# Shaping a nanobody against the omega subunit of bacterial RNA polymerase

A surface that mixes nonpolar and charged groups poses a double problem: a binder must cover the hydrocarbon closely while leaving each polar group either water or a partner. The site considered here, on the bacterial DNA-directed RNA polymerase subunit omega, spreads such a mixture over helices and loops. Every structure and binding outcome below is computed, and none is measured.

Target sequence: MARVTVEDCLDKVENRFELVLVAAKRARQIEYGAEPTVPREGDKPTVIALRELAEGNIDPQVVLNDPDTPPVFG

Starting nanobody (VHH): EVQLVESGGGLVQPGGSLRLSCAASRFTFSDGYLYWVRQAPGKGLEWVSEIDLRDGEIKYPDSVKGRFTISRDNAKNTLYLQMNSLRPEDTAVYYCAAILEIPGASGELELVLYRGQGTLVTVSS

Predicted structure:
Amino acid sequence: MARVTVEDCLDKVENRFELVLVAAKRARQIEYGAEPTVPREGDKPTVIALRELAEGNIDPQVVLNDPDTPPVFG
Amino acid sequence: EVQLVESGGGLVQPGGSLRLSCAASRFTFSDGYLYWVRQAPGKGLEWVSEIDLRDGEIKYPDSVKGRFTISRDNAKNTLYLQMNSLRPEDTAVYYCAAILEIPGASGELELVLYRGQGTLVTVSS
């Protein structure tokens, strides 16, 4: 399994809070049936989301603004 | 475990000011990141300030830059948000949040998010 780091993701988002928020929101999308853009490899949905972000496969602003998935804090 | 408790929310008129406080317990302001974030009715979470505890660097998104000021009192373990020139679109539940970087099981850094229960700010005539 490829290791993903915070540094691999930081230039894709504004800050670490945005990173956590994107990863959590994308993980919920995957849990609700969205197809991952990377192989699952037995990873948790949050790890899958980080791998997607690091590879540049997902747009953070599109993920954050998706109305079809419940908000991260609630 | 880290606890964060926000206070200072309330009803304020447009153009007004309000100061929010966030009391931290079981957390010392030594390393990591502190945030104020907000969630307007029916909207997602939006960060409105960040402070990097290692070097004190502060960031604001353009929507609040020049109007909001984050600060901290390390002796009291308290984070503040001074909000000036408030607008109706600033109406939201405001949360204080902390992100810590801790070693994971394999030595990689892992981000851990803590947040409080929030305090309501209503900006209305």

Residues are numbered sequentially along each chain, not by an antibody scheme. All mutations are in the binder, whose three variable loops are called CDR1, CDR2 and CDR3.

## 1. Tyr33Arg, Lys59Asn and Leu111Ile

Once Tyr33Arg, Lys59Asn and Leu111Ile are introduced, the nanobody is predicted to bind more loosely. Originally, Tyr33 hydrogen-bonds to target Arg16, Lys59 grazes target Glu14, and Leu111 lies against target Val6, Arg16, Leu19 and Val20. The variant cannot be placed reliably, so repulsion between the new arginine and the target's is only a possibility. The starting design stays.

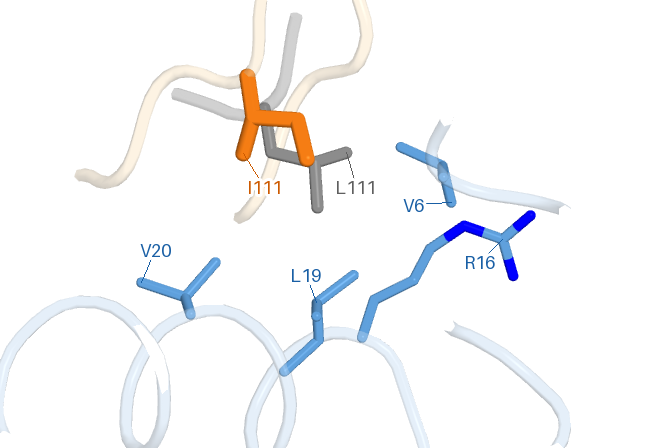
Leu111Ile, laid onto the earlier pose, with the old side chain gray, the new one orange, and target Val6, Arg16, Leu19 and Val20 blue. Only one of the repeated predictions is pictured each time, with dashes for its possible hydrogen bonds; only those that persist from model to model count as bonds in the text.

## 2. Glu101Asp and Ser106Gly

The Glu101Asp and Ser106Gly variant, built from the starting design, is predicted to be neither stronger nor weaker. In CDR3, the shorter acid preserves the salt bridge to target Arg16, while position 106 has no lasting contact in either form. Binder Leu109 gains contact with target Leu50 without evident benefit. Neither mutation is kept.

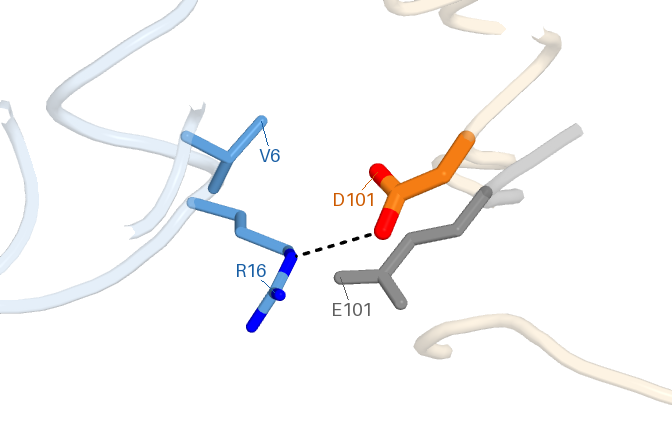
Glu101Asp beside target Val6 and Arg16.

## 3. Ile99Val and Glu101Asp

If Ile99Val and Glu101Asp are made, predicted binding stays about level. Ile99 in CDR3 touches target Arg16, Phe17 and Val20, whereas the smaller valine reaches only Phe17. Asp101 both rests against target Arg16 and pairs with its charge, and Leu109 again meets target Leu50. Losses and gains may cancel, and the starting design remains.

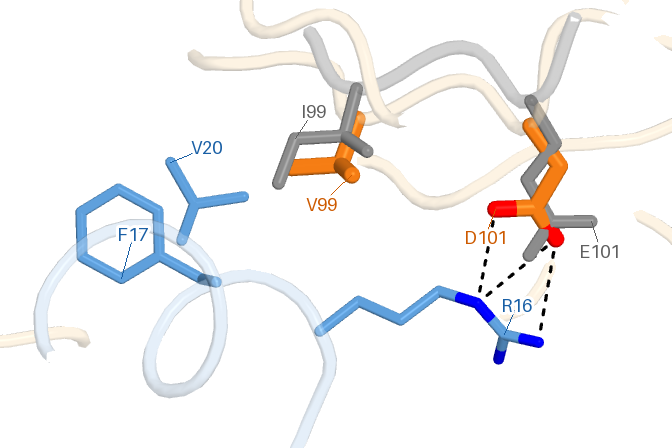
Ile99Val and Glu101Asp with target Arg16, Phe17 and Val20.

## 4. Tyr35Phe and Leu109Tyr

With Tyr35Phe and Leu109Tyr in place, the modelled binding is looser. Tyr35 in CDR1 lies against target Asn15 and Phe17 and hydrogen-bonds to the latter's backbone, using a hydroxyl that phenylalanine lacks. Leu109 only brushes target Val6. The variant has no dependable pose, so the missing hydroxyl cannot be separated from the added bulk at 109. Both mutations are dropped.

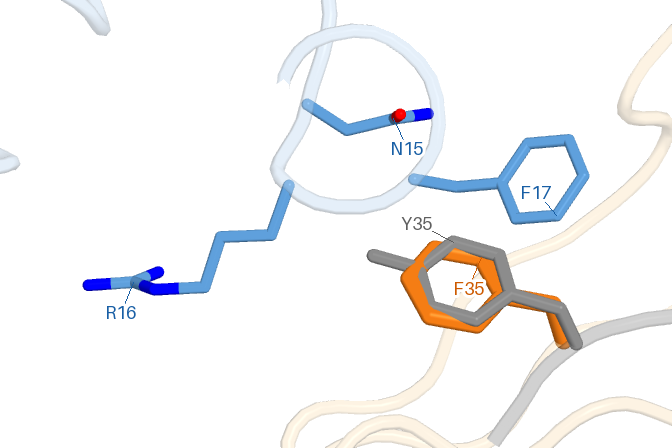
Tyr35Phe beside target Asn15, Arg16 and Phe17.

## 5. Ile99Val and Leu109Pro

Built from the starting design, the Ile99Val and Leu109Pro variant is the stronger predicted binder. Pro109 settles against target Val4, Thr5 and Leu50, and Val99 here retains all of isoleucine's partners. Binder Trp47 gains a hydrogen bond to target Glu14, although Glu101 loses its salt bridge. Proline's compact ring may suit this patch and stiffen CDR3, but it is not tested alone. Both mutations are carried forward.

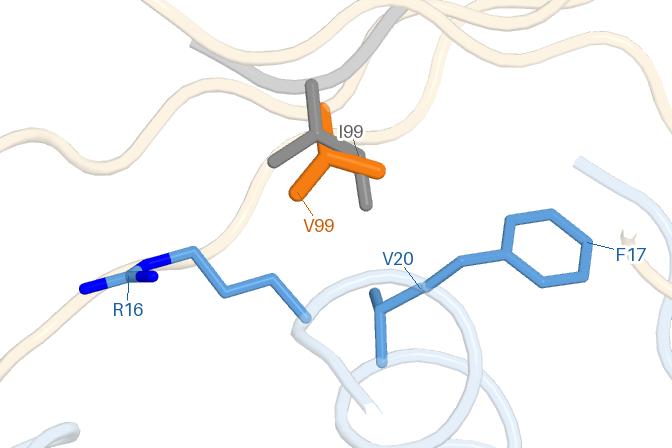
Ile99Val with target Arg16, Phe17 and Val20.

## 6. Ser106Tyr and Val112Ile

When Ser106Tyr and Val112Ile are added, predicted binding goes up. Neither CDR3 position touches the target consistently, before or after, and binder Leu45 loses contact with target Phe17. The contacts do not explain the gain. Both mutations join the best design so far.

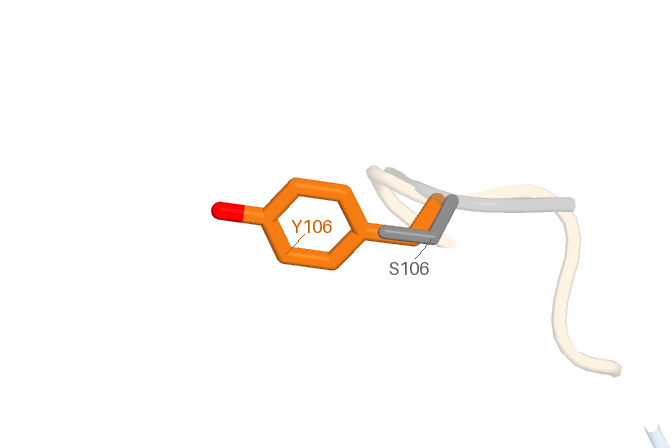
Ser106Tyr, with no target residue near enough to draw.

## 7. Tyr33Val and Leu113Ile

Once Tyr33Val and Leu113Ile are introduced, the nanobody is expected to bind more loosely. Val33 scarcely reaches target Arg16 and cannot supply tyrosine's hydrogen bond. In CDR3, Leu113 spans target Phe17, Val20 and Phe73, but isoleucine, which branches nearer the backbone, keeps only Val20. Binder Val99 also loses contacts. Either mutation could be responsible, and neither is retained.

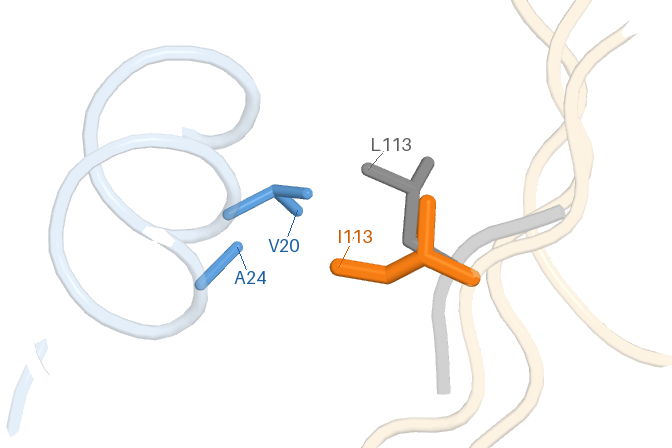
Leu113Ile with target Val20 and Ala24, the old binder laid onto the new pose.

## 8. Pro103Leu, Glu110Val and Leu113Asp

The Pro103Leu, Glu110Val and Leu113Asp variant is predicted to be far weaker than the best design so far. Position 103 stays off the interface, but Val110 gives up a salt bridge to target Lys44, and Asp113 loses the rings of target Phe17 and Phe73. Removing an ion pair and placing a carboxylate against hydrocarbon are both plausible costs. The variant is discarded.

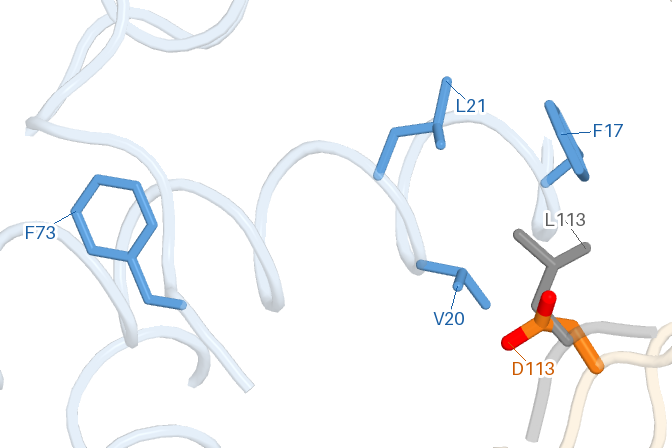
Leu113Asp with target Phe17, Val20, Leu21 and Phe73.

## 9. Ile102Leu and Pro103Lys

If Ile102Leu and Pro103Lys are made, computed binding rises. Neither the old nor the new residues hold a target contact, but neighbouring Glu101 recovers its salt bridge to target Arg16. An adjustment of CDR3 may therefore present that acid better. Both mutations are kept.

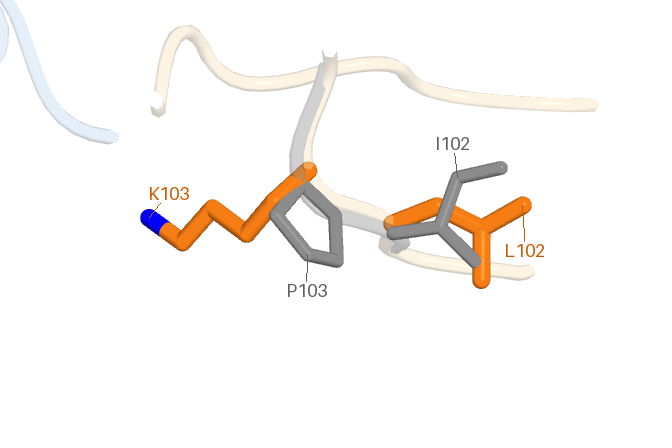
Ile102Leu and Pro103Lys, with no target residue close enough to show.

## 10. Val99Trp and Leu113Val

With Val99Trp and Leu113Val installed, the nanobody is predicted to bind far more loosely. Val99 and Leu113 both lean on target Phe17, and the leucine also covers target Val20 and Phe73. Tryptophan may crowd this patch while valine falls short, although no trustworthy pose is available to show it. Neither is kept.

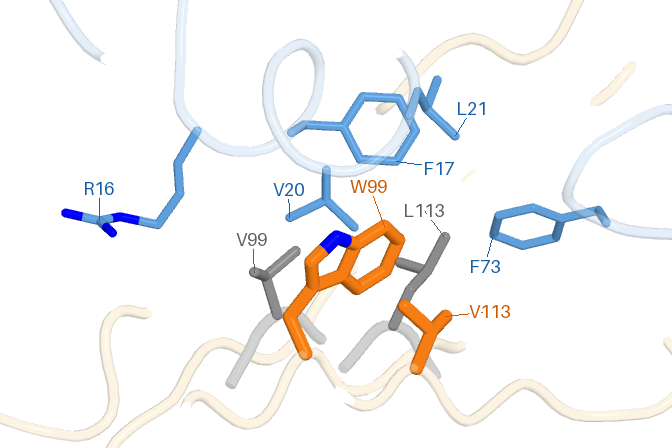
Val99Trp and Leu113Val with target Arg16, Phe17, Val20, Leu21 and Phe73.

## 11. Tyr33Trp, Leu53Pro and Glu101Asp

Built from the best design so far, the Tyr33Trp, Leu53Pro and Glu101Asp variant is the stronger modelled binder. Trp33 still lies against target Arg16, without tyrosine's hydrogen bond. Asp101 keeps the salt bridge to that arginine and remains near the like charge of target Glu7. Position 53 in CDR2 stays clear of the target, while Pro109 and Leu111 gain contact with target Thr5 and Val6, respectively. Closer seating of CDR3 may explain the gain, and all three mutations advance together.

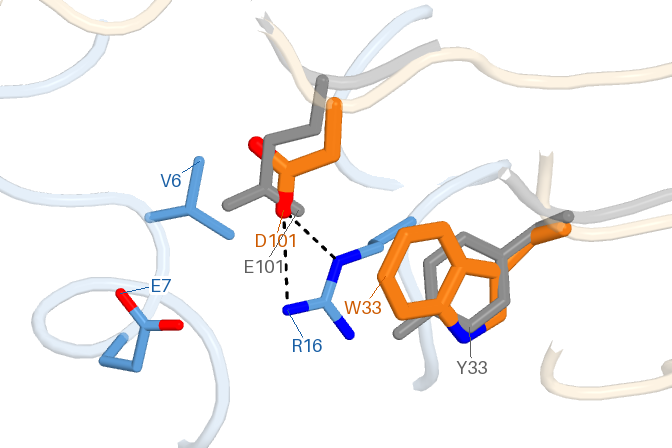
Glu101Asp and Tyr33Trp with target Val6, Glu7 and Arg16.

## 12. Arg54Ser, Pro109Ile and Leu111Arg

When Arg54Ser, Pro109Ile and Leu111Arg are made, predicted binding falls sharply. Ser54 removes a positive charge near target Arg16, but Arg111 abandons the leucine's place on target Val6, Leu19 and Val20, a patch presumably ill suited to charge. The binder shifts, Ile109 meets target Val20, Thr46 and Leu50, and Glu108 loses its salt bridge to target Lys44. The round 11 design stands.

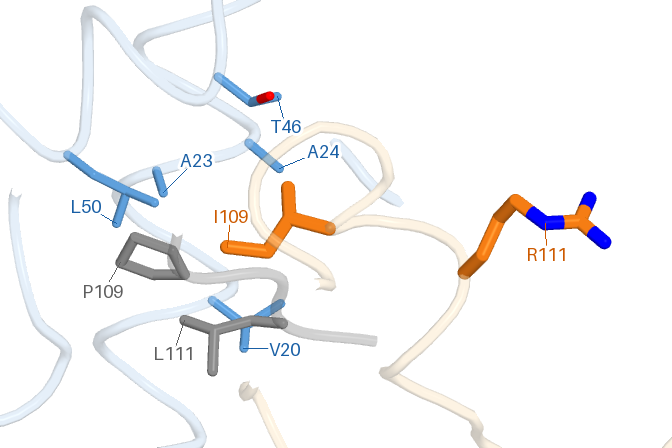
Pro109Ile and Leu111Arg with target Val20, Ala23, Ala24, Thr46 and Leu50, the old binder laid onto the new pose.

## 13. Tyr35Glu and Glu50Gln

Once Tyr35Glu and Glu50Gln are introduced, binding is predicted to be much looser. Tyr35 now hydrogen-bonds to the backbone of target Arg16 and Phe17, whereas Glu50 in CDR2 only skims target Asn15 and Arg16. Glutamate probably replaces the aromatic ring poorly, but the variant's placement is too uncertain to confirm this. Both mutations are set aside.

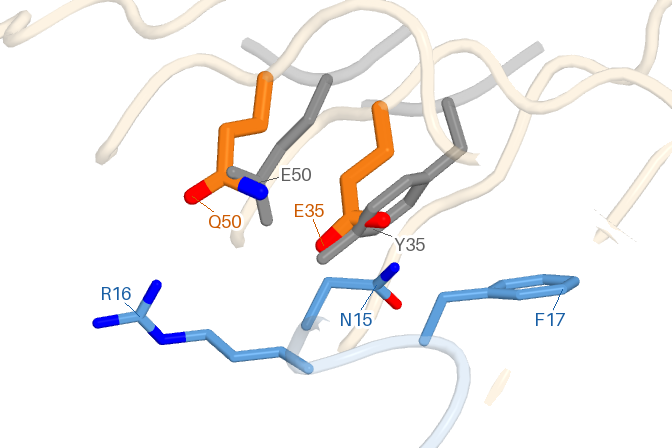
Tyr35Glu and Glu50Gln with target Asn15, Arg16 and Phe17.

## 14. Tyr35Ala and Tyr106Leu

The Tyr35Ala and Tyr106Leu variant, made from the round 11 design, is by far the weaker predicted binder. Alanine retains none of Tyr35's packing or hydrogen bonds. Leu106 forms a backbone hydrogen bond with target Ala2, and binder Asp52 pairs with target Arg16, but these additions apparently do not compensate. Neither mutation is kept.

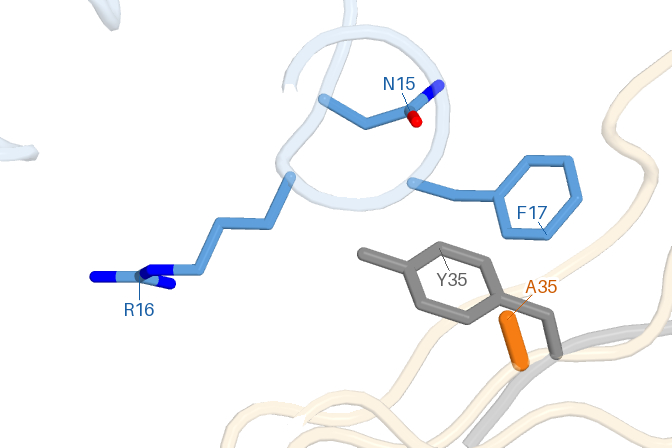
Tyr35Ala beside target Asn15, Arg16 and Phe17.

## 15. Tyr35Leu and Glu108Gln

If Tyr35Leu and Glu108Gln are made, computed binding drops steeply. Leu35 still touches target Phe17, but its side chain cannot hydrogen-bond. Gln108 trades the salt bridge to target Lys44 for hydrogen bonds to target Asp43 and the Arg3 backbone, and binder Asp101 loses its own salt bridge. Nonpolar contact alone may be insufficient at 35, though the lost ion pairs confound that reading. The variant is dropped.

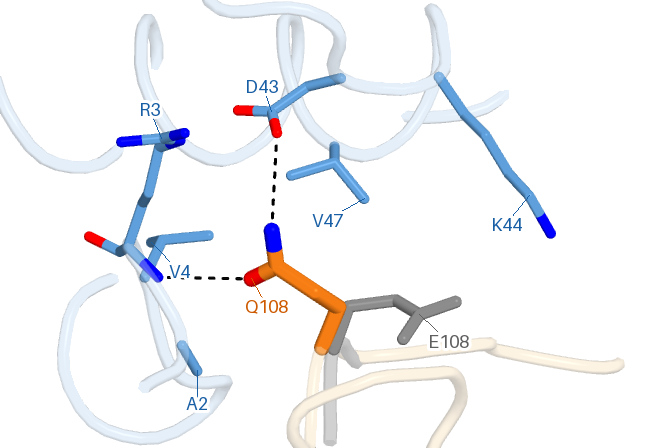
Glu108Gln with target Ala2, Arg3, Val4, Asp43, Lys44 and Val47.

## 16. Trp33Tyr, Ala97Leu and Val99Asn

With Trp33Tyr, Ala97Leu and Val99Asn in place, the nanobody is expected to bind far more loosely. Position 33 stays against target Arg16. Leu97 reaches target Phe17 and Phe73, where alanine only grazes the former, and polar Asn99 leaves target Arg16 and Phe17 for Val20. Binder Tyr35 loses its hydrogen bonds to the target backbone, suggesting that repacking nearby displaces it. None of the mutations is retained.

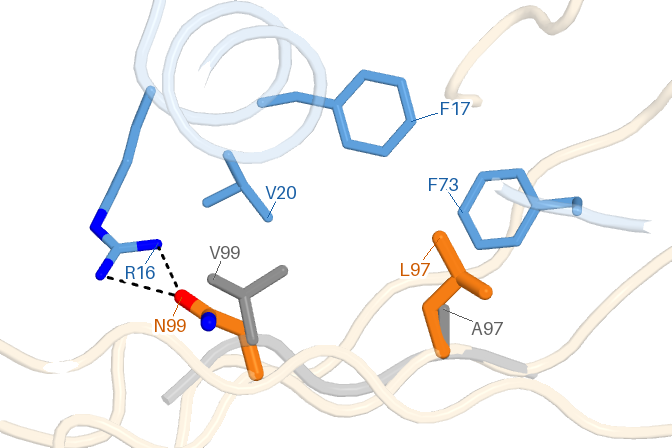
Val99Asn and Ala97Leu with target Arg16, Phe17, Val20 and Phe73, the old binder laid onto the new pose.

## 17. Tyr106Leu and Leu111Trp

Built from the best design so far, the Tyr106Leu and Leu111Trp variant is a much weaker modelled binder. Position 106 has no stable contact in either form. Trp111 keeps target Val20 but exchanges target Val6 and Leu19 for Ala23 and Leu50, and Val99 parts from target Arg16. The indole may be too large for the leucine's space, although it is not tested alone. Both are discarded.

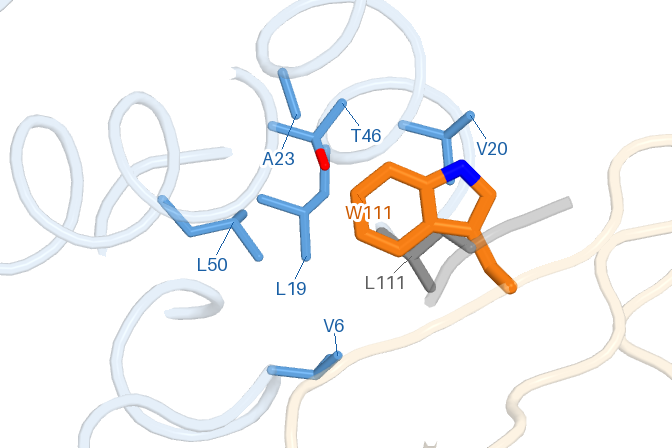
Leu111Trp with target Val6, Leu19, Val20, Ala23, Thr46 and Leu50.

## 18. Phe29Leu and Trp33Tyr

When Phe29Leu and Trp33Tyr are made, predicted binding is essentially unchanged. Position 29 in CDR1 stays off the interface, while Tyr33 lies against target Arg16 and restores the hydrogen bond to it. Either aromatic ring seems adequate there. The round 11 design is retained.

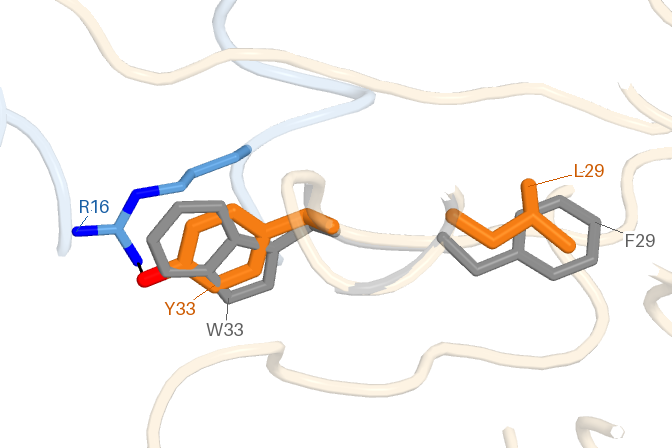
Trp33Tyr and Phe29Leu with target Arg16.

## 19. Gly107Arg and Glu108Tyr

Once Gly107Arg and Glu108Tyr are introduced, the nanobody is predicted to bind much more loosely. Tyr108 keeps contact with target Val47 but forfeits the salt bridge to target Lys44. Gly107 brushes target Ala2, whereas arginine brushes target Arg3. A more positive loop may suit these basic residues poorly, despite new contacts from Trp47 to target Glu18 and from Lys103 to target Glu7. Neither mutation is kept.

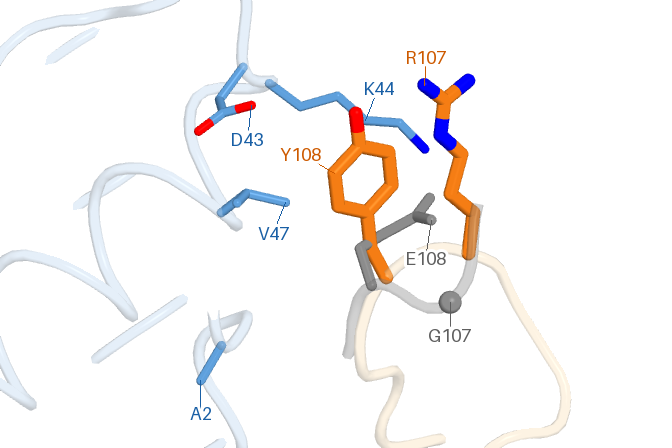
Glu108Tyr and Gly107Arg with target Ala2, Asp43, Lys44 and Val47.

## The resulting design

The best design overall comes from round 11 and is predicted to bind far better than the start, with a confidently modelled interface. It carries Tyr33Trp, Leu53Pro, Ile99Val, Glu101Asp, Ile102Leu, Pro103Lys, Ser106Tyr, Leu109Pro and Val112Ile.

Final sequence: EVQLVESGGGLVQPGGSLRLSCAASRFTFSDGWLYWVRQAPGKGLEWVSEIDPRDGEIKYPDSVKGRFTISRDNAKNTLYLQMNSLRPEDTAVYYCAAVLDLKGAYGEPELILYRGQGTLVTVSS

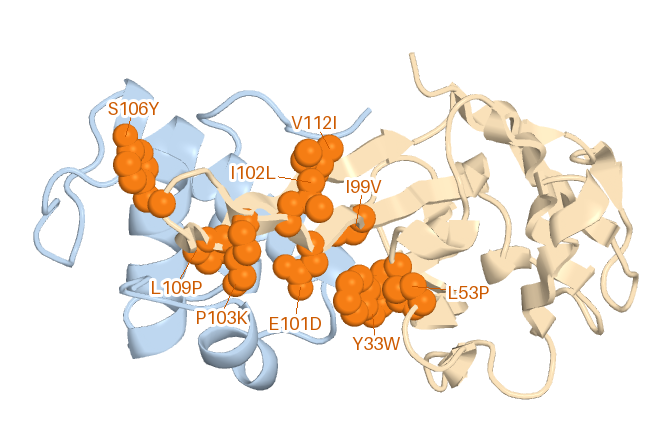
The final complex, with the target pale blue, the binder pale orange and the side chains that differ from the start as orange spheres.

## What this target asks of a binder

Because mutations always come in groups, preferences at single positions are inferences. The predictions favor moderately sized nonpolar side chains over the target's hydrocarbon: valine or isoleucine at 99 against target Phe17, leucine at 111 against target Val6, Leu19 and Val20, and leucine at 113 against target Phe17, Val20 and Phe73. Proline at 109 extends this cover to target Val4, Thr5 and Leu50, while framework Val37, Leu45, Tyr95 and Arg115 gather around target Phe73.

Among polar contacts, they favor tyrosine at 35, whose ring packs while its hydroxyl bonds to the target backbone; every variant replacing it fares worse. Target Arg16 is best met by tyrosine or tryptophan at 33 and either acid at 101, and target Lys44 by an acid at 108 or 110. Changes to CDR3 residues outside the interface can also improve predicted binding.

The predictions disfavor variants that put charge at 111 or 113, add bulk at 97, 99 or 111, remove the ring at 33, or neutralize the acids facing target Lys44.